# Reshaping an antibody Fv against a Terrimonas ferruginea thioredoxin family protein

The target is a thioredoxin family protein from Terrimonas ferruginea.

Target sequence: MRTIICACLLWALPAWSQSAAFSDIMNNALKENKPVVISFSGSDWCLPCMRMHKEIFDTDRFRQATAGYGFYNADFPRRKKNMPAEAVRAVNDSLAARFNPEGKFPFTVVISPAGKLIHSWEGFPDSGIESFYATLQTIRNDYGK

Starting Fv: VH: QVQLQQSGAELVKPGASVKLSCKASGYTFTNYHLYWVKQRPGQGLEWIGEINPGNGNTNFNEKFKSKATLTVDKSSSTAYMQLSSLTSEDSAVYYCTRLPPDSYWGQGTLVTVSA VL: DIQMTQSPASLSVSVGETVTITCRASENIVKLLAWYQQKQGKSPQLLVYAADNLNDGVPSRFSGSGSGTQYSLKINSLQSEDFGSYYCQHYFFPPWTFGGGTKLEIK

Modelled complex:
């Protein structure tokens, strides 16, 4: 069996790898009355951010816990080749100025569909992982459905 | 069809309070925020505040935080705004509305504050 | 607070002309911007949301555009029913301020 065929199929799908724009996430959140999680990350330098994505954001538990949420990752890479498009950087800078003015990484916030800060977490929630998920459930129960 | 039916015009004296109503129909009342907007004659529009009818949580423009109180009655699908300590600056048309993208506006309630 | 600067304050034009109304935000509002039309004695009506999405039932001669801090409403081939006042509003972070308005009058 040629495993290269599977690799070639994966290699042929680069055009599908786009994230929803923050404005699209917020307009959907308003329409559906959903809170939004914003993650402030440094994808190519922030080791605790990489751990946060691997152990929380990329898990089935997190997907289930945030099924009634919008999710936006505001990435702040340091390597030139990893920089997002200028328009995306401008959005991420605006979000950080409002919600992460001290420039903490990782930093995670929940905002209402109307853009009001509901909750924030500084760093990886080592001893607070169950509290982290309990808080997400409590917030979700306050919204709409 | 979505409708926001507001209460009738009010003529009130300075220092009094008034309670305006906004009755919603044609949608699930508790699923959408409502907000209130003020328009003085010859002036633009000012956002007063919002309420989540599902849980009663409110958010206000700081300018109106001590002036306006927002409540809901879920059983009648009705939102209320109480304006307190009325002055001539409070004479305006007041609208209730839903947020974009699904924006709907009430017909407005004229409040006149006169000695 | 995010300030919205709308221009012009008034405009006198003829039926059939094309007009552009602009709104500038004091900071990036990430295309979370609405345009409203208000005819005299009536409540405002939504024309455009998310900067460039036409609301249901709005004629295609209306269009919105912009991003960041600069936004425009364009009316092509102006009709007699288009005269009235126009307002932009951001709905990014509270308070959700309105532009000062544009009165569109028949020449």
């Amino acid at each position: 069996m040629r495993t290269i065929i599977c690799a070639c199929l994966l290699w042929a799908l680069p055009a599908w790898s786009q994230s929803a724009a923050f404005s699209d996430i917020m307009n959907n959140a308003l329409k559906e009355n959903k809170p939004v999680v914003i993650s402030f990350s440094g994808s190519d330098w922030c080791l605790p951010c990489m751990r946060m994505h691997k152990e929380i954001f990329d898990t089935d538990r997190f997907r289930q816990a945030t099924a009634g949420y919008g999710f936006y990752n505001a990435d702040f890479p340091r390597r030139k080749k990893n920089m997002p498009a200028e328009a995306v950087r401008a959005v991420n800078d605006s979000l950080a100025a409002r919600f992460n003015p001290e420039g903490k990484f990782p930093f995670t916030v929940v905002i209402s569909p109307a853009g009001k800060l509901i909750h924030s977490w500084e760093g990886f929630p080592d001893s607070g992982i169950e509290s982290f998920y309990a808080t997400l459930q409590t917030i979700r129960n306050d919204y709409g459905k | 069809q979505v409708q926001l039916q507001q209460s009738g015009a009010e003529l009130v004296k300075p220092g009094a309070s008034v309670k305006l109503s906004c009755k919603a129909s044609g949608y699930t009342f508790t699923n959408y925020h409502l907000y209130w907007v003020k328009q003085r004659p010859g002036q633009g529009l000012e956002w007063i505040g919002e309420i989540n009818p599902g849980n009663g949580n409110t958010n206000f423009n700081e300018k109106f935080k001590s002036k306006a109180t927002l409540t809901v009655d879920k059983s009648s699908s009705t939102a209320y705004m109480q304006l307190s300590s009325l002055t001539s600056e409070d004479s305006a048309v007041y609208y209730c509305t839903r947020l974009p993208p699904d924006s709907y506006w009430g017909q407005g309630t004229l409040v006149t504050v006169s000695a | 607070d995010i300030q919205m600067t709308q221009s012009p304050a008034s405009l006198s034009v003829s039926v059939g002309e094309t007009v552009t109304i602009t709104c500038r935000a004091s900071e990036n509002i990430v295309k979370l911007l609405a345009w409203y039309q208000q005819k005299q004695g009536k409540s405002p009506q939504l024309l455009v949301y998310a900067a460039d999405n036409l609301n249901d039932g709005v004629p295609s001669r209306f269009s919105g555009s912009g991003s960041g801090t600069q936004y425009s409403l364009k009316i092509n081939s102006l009709q007699s029913e288009d005269f009235g006042s126009y307002y932009c509003q951001h709905y990014f972070f509270p308070p959700w301020t309105f532009g000062g308005g544009t009165k569109l009058e028949i020449k």

Every structure and binding effect here is computed, not measured.

## The light chain and the target helices

The first mutant is L:N28Y/L:K31R (H: and L: mark the antibody chains, target residues have no prefix, and each chain is numbered sequentially). L:Asn28 only grazes Ala90, Val91 and Ser94, and L:Lys31 grazes Ser23. With these swaps, the binder is predicted to bind far more loosely than the starting design, which remains the incumbent. No reliable pose emerges. The larger side chains may not fit, but neither can be blamed alone.

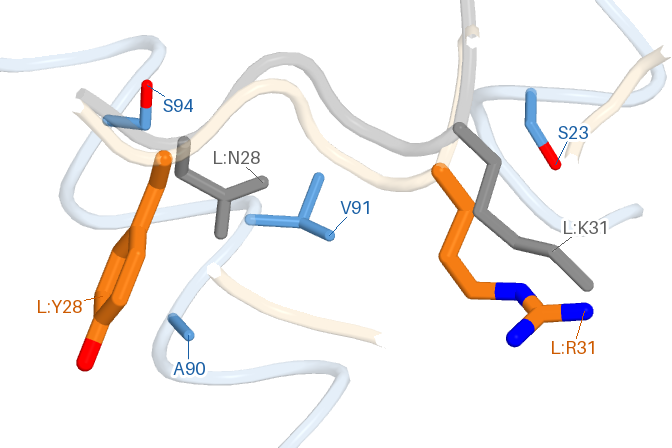
L:N28Y/L:K31R near Ser23, Ala90, Val91 and Ser94, with old side chains gray, new ones orange and target residues blue. The close-ups each come from a single predicted structure, whose polar contacts are dashed; the text goes by what most predictions agree on, which may be fewer bonds.

L:F93G removes a ring that rests against Arg98, Phe99 and Gly115. In its presence, modelled binding appears greatly diminished, and the complex cannot be placed with confidence. Glycine probably gives up nonpolar contact while making CDR-L3 floppier.

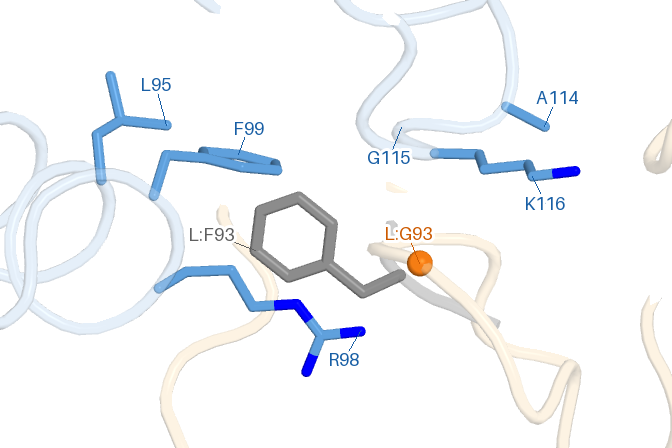
L:F93G beside Arg98, Phe99 and Gly115.

L:F92Q replaces the neighboring ring, which lies against Phe22 and Leu95. The swap seems to diminish predicted affinity sharply. There is no trustworthy pose to inspect, but a polar amide is likely a poor partner for this greasy patch.

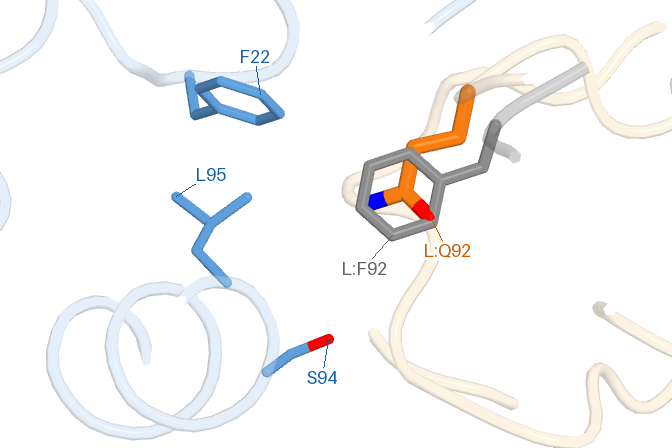
L:F92Q, overlaid on the earlier pose, with Phe22, Ser94 and Leu95.

## CDR-H2 and CDR-L3

The binder is next altered by H:N55G, where the asparagine just brushes Asp142. Its predicted grip stays about as it was, so the incumbent stands. Glycine brushes Asp142 too, and L:Ile2 picks up Arg98. The asparagine apparently contributes little in this background.

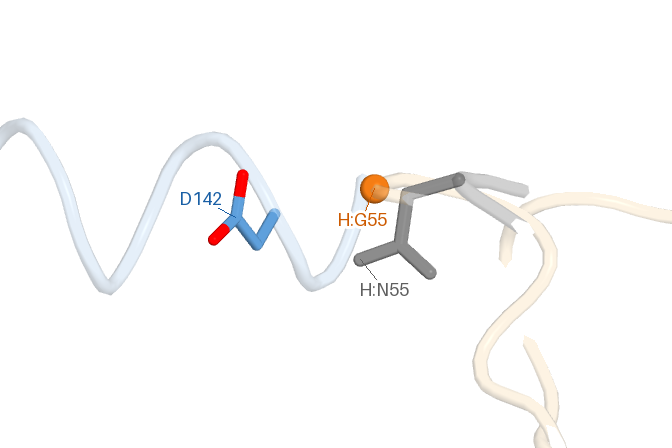
H:N55G next to Asp142.

L:P94H changes a proline in slight contact with Ala114. Carrying it, the binder is expected to bind worse than the incumbent. Histidine settles against Ala114, while H:Pro101 gains Asn27 and H:Asp102 gains Lys31. These added contacts do not explain the loss.

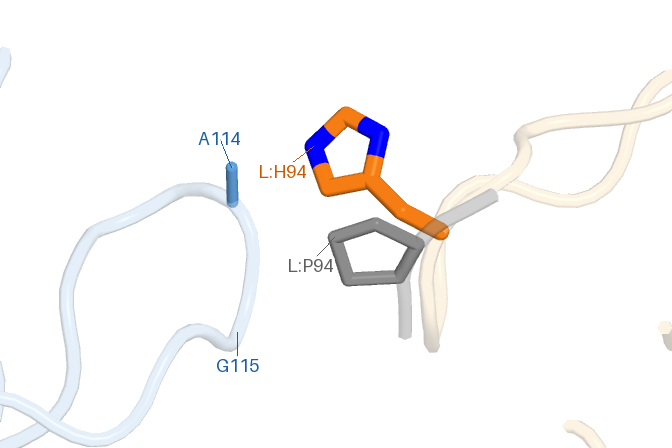
L:P94H beside Ala114 and Gly115.

H:G54K puts a side chain where glycine has no lasting target contact. This mutant is predicted to bind more tightly and becomes the incumbent. Lysine lies along Asp142 and Tyr143 and hydrogen bonds to the backbone of Tyr143 and Gly144, while H:Asn31 and H:Tyr32 engage Lys145. A long side chain tipped with a donor plausibly suits the exposed carbonyls of this C-terminal stretch.

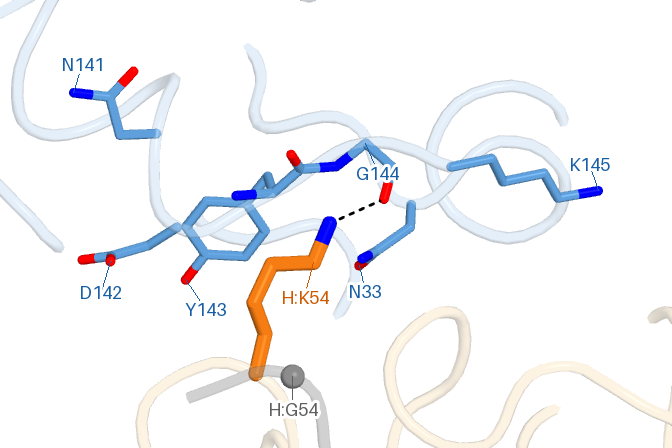
H:G54K with Asp142, Tyr143, Gly144 and Lys145.

H:N55S revisits an asparagine that now touches and hydrogen bonds to Asp142. With serine present, computed binding appears enhanced, and the swap is kept. The contact survives without the hydrogen bond, so the gain has no obvious source. A compact side chain may fit better beside H:Lys54.

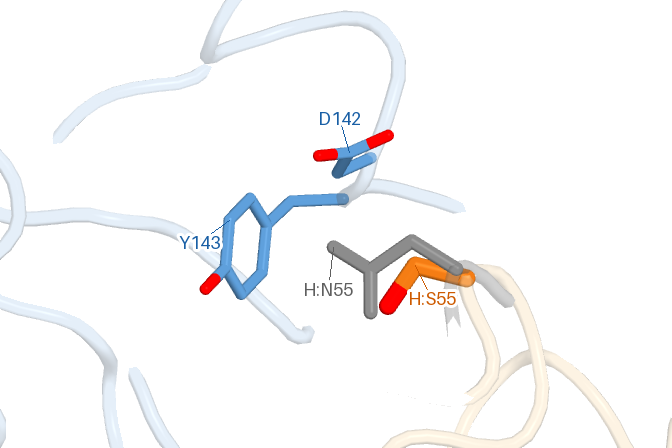
H:N55S near Asp142 and Tyr143.

## CDR-H1 and the light-chain contacts

In H:Y32Q/L:F93V, the outgoing tyrosine hydrogen bonds to Lys145 and the phenylalanine leans on Arg98 and Phe99. The pair seems to enhance predicted affinity, and both swaps carry forward. H:Gln32 bonds to the Lys31 backbone, L:Val93 keeps Arg98, and L:Pro94 reaches Lys116. Heavy-chain contacts with Pro113, Ala114 and Gly144 drop out. Neither swap earns separate credit, but L:93 evidently can do without a ring, perhaps because valine retains packing that glycine cannot.

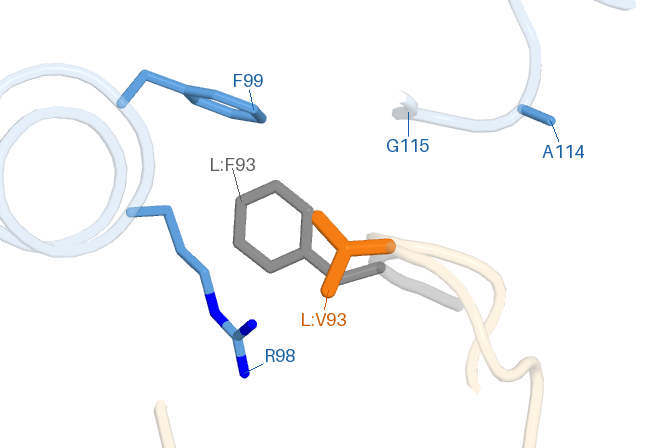
L:F93V beside Arg98 and Phe99.

H:N31E/L:F92A alters an asparagine resting on Lys145 and the ring covering Phe22, Leu95 and Arg98. The modelled grip is thereby loosened drastically, leaving no dependable pose. Losing the ring is the likelier cause, given L:F92Q, though glutamate may contribute.

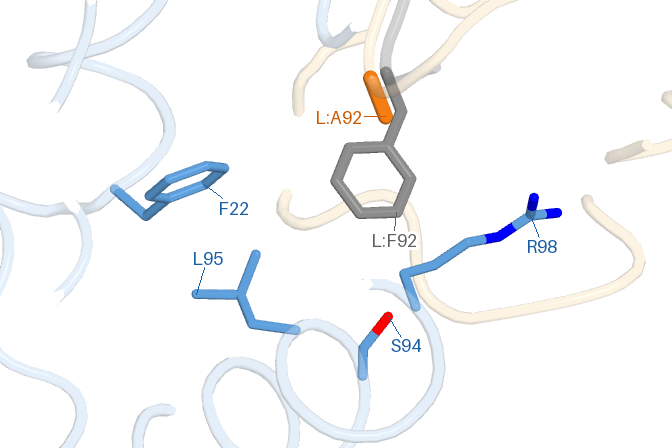
L:F92A, overlaid on the earlier pose, with Phe22, Leu95 and Arg98.

H:N31S changes that same Lys145 neighbor alone. Carrying it, the binder is predicted to bind much like the incumbent, which stays. Serine still meets Lys145, H:Leu99 gains Leu30, and H:Gln32 loses its bond to Lys31. Either small polar residue seems adequate here.

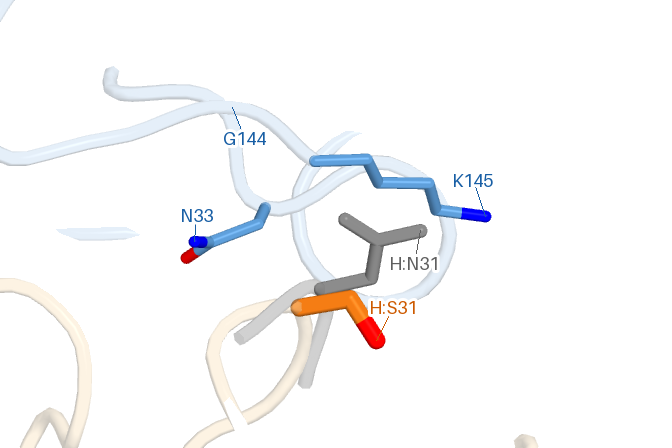
H:N31S near Asn33, Gly144 and Lys145.

## Around Asn27 and Asp142

H:S55R/L:L32R replaces a serine touching Asp142 and a leucine seated on Ser23 and Met26. This mutant is predicted to bind far more loosely. H:Arg55 forms a salt bridge with Asp142, and L:Arg32 keeps Met26 while bonding to Asn27 and the Ser23 backbone. However, L:Tyr91 loses Asn27 and H:His33 loses its bond to Asn33. The arginines may displace better interactions than they supply.

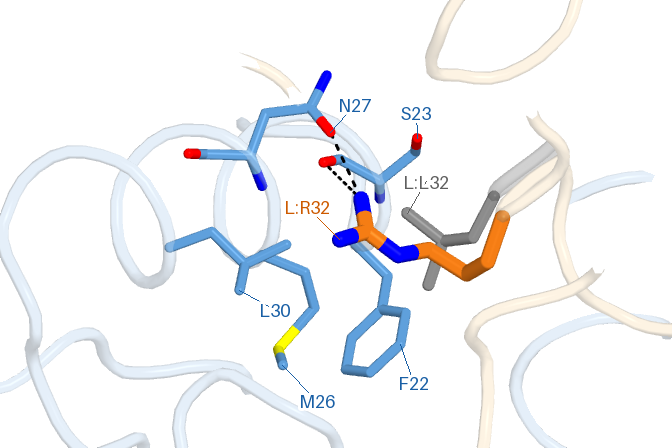
L:L32R with Ser23, Met26 and Asn27.

H:K54P/L:Y91H exchanges the lysine holding Asp142 and Tyr143, and the tyrosine that bonds to Asn27 and covers Leu30. In their place, the new residues appear to diminish computed binding. Proline touches Tyr143 but cannot donate to its backbone, and histidine only skims Asn27, Leu30 and Ala114. Either loss could be responsible, and new H:Asn52 contacts with Asn33 and Tyr143 apparently fail to compensate.

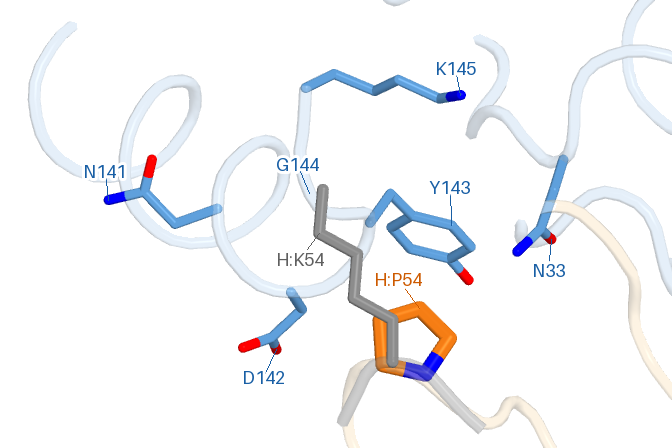
H:K54P beside Asp142, Tyr143 and Gly144.

## The Ala114 loop and nearby helices

H:E50T shortens a glutamate that scarcely reaches Ala114. It seems to leave predicted affinity intact and is not adopted. Threonine makes no stable contact, and gains elsewhere at Pro113, Leu30 and Phe99 accompany losses at Lys31 and Lys116. The position looks peripheral.

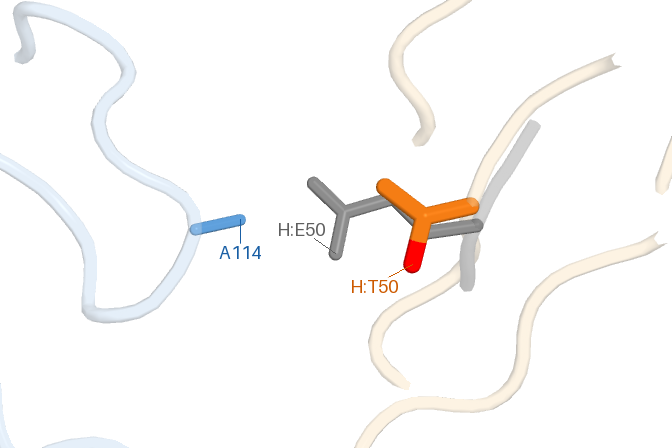
H:E50T near Ala114.

H:L99P/L:P94Q alters a leucine currently without a steady partner and a proline lying against Gly115 and Lys116. The predicted grip is thereby tightened, making this the incumbent. H:Pro99 meets Leu30, and L:Gln94 keeps Lys116 while bonding to the Ala114 backbone. The heavy chain adds a bond to Asn33 and regains Pro113 and Gly144, though H:Gln32 loses its Lys31 bond. Flexible glutamine may reach a backbone partner that histidine misses, but the two swaps' effects cannot be separated.

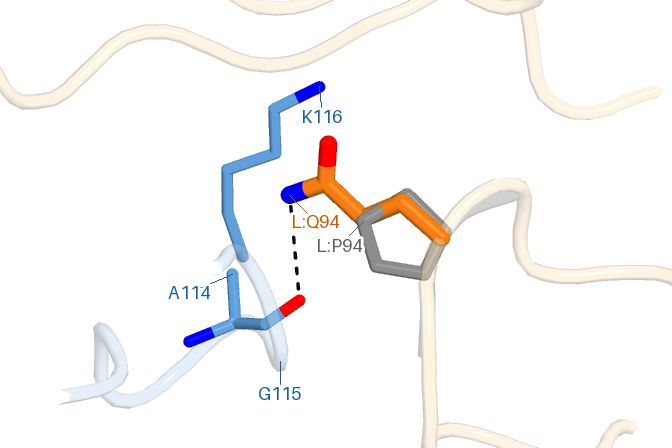
L:P94Q with Ala114, Gly115 and Lys116.

L:E27K/L:Y91W swaps the glutamate salt-bridged to Arg98 and the tyrosine on Asn27 and Leu30. Carrying both, the binder is expected to bind far worse than the incumbent. Lysine finds no steady partner, and tryptophan preserves the packing but not the Asn27 hydrogen bond. Both lost polar links could matter, as could repulsion from Arg98.

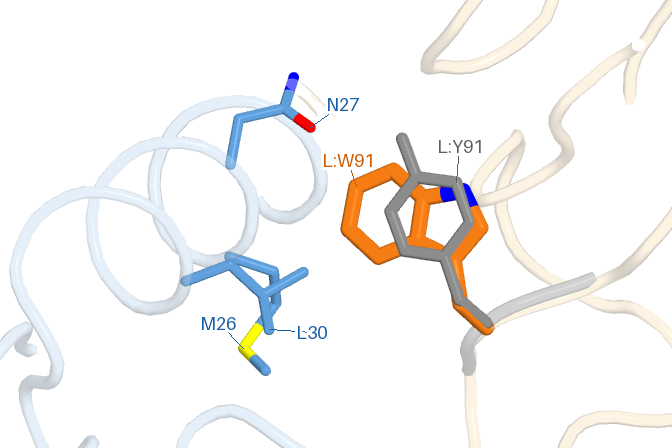
L:Y91W beside Met26, Asn27 and Leu30.

L:E27M/L:Y91N changes the same partners of Arg98, Asn27 and Leu30. This mutant is predicted to bind far more loosely. Methionine merely grazes Ser94, and asparagine hardly reaches Asn27 or Leu30. No positive charge is added here, which suggests that losing the original interactions is costly enough.

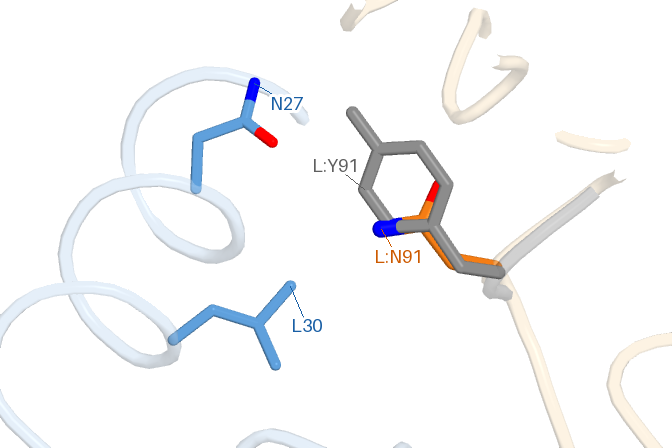
L:Y91N near Asn27 and Leu30.

## The whole interface

The best design carries H:Y32Q/H:G54K/H:N55S/H:L99P/L:F93V/L:P94Q. It is predicted to bind far better than the start, with a confidently modelled interface.

Final Fv: VH: QVQLQQSGAELVKPGASVKLSCKASGYTFTNQHLYWVKQRPGQGLEWIGEINPKSGNTNFNEKFKSKATLTVDKSSSTAYMQLSSLTSEDSAVYYCTRPPPDSYWGQGTLVTVSA VL: DIQMTQSPASLSVSVGETVTITCRASENIVKLLAWYQQKQGKSPQLLVYAADNLNDGVPSRFSGSGSGTQYSLKINSLQSEDFGSYYCQHYFVQPWTFGGGTKLEIK

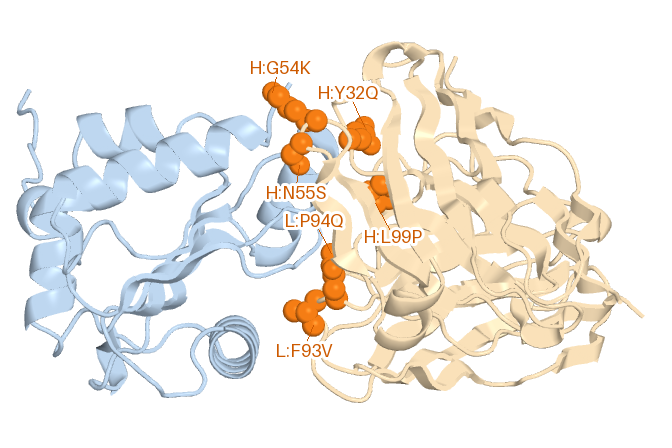
The final complex, with the target pale blue, the binder pale orange and side chains changed from the start as orange spheres.

The predictions favor keeping the light-chain core. The clearest case is an aromatic L:Phe92 on Phe22 and Leu95. L:Tyr91, bonding to Asn27 over Leu30, and acidic L:Glu27 opposite Arg98 also look important, although both are tested only in paired swaps. L:93 seems to need a nonpolar side chain against Arg98 and Phe99, and valine can serve.

On the heavy chain, they favor a long donor, H:Lys54, reaching the Tyr143 and Gly144 backbone, with a small serine beside it. H:Pro99 on Leu30 and L:Gln94 at the Ala114 backbone are favored as a pair.

They disfavor a small or polar L:92, glycine at L:93, histidine at L:94, and the tested combinations that enlarge CDR-L1 residues at L:28, L:31 or L:32. Extra contacts alone do not promise better predicted binding, especially when they displace established ones.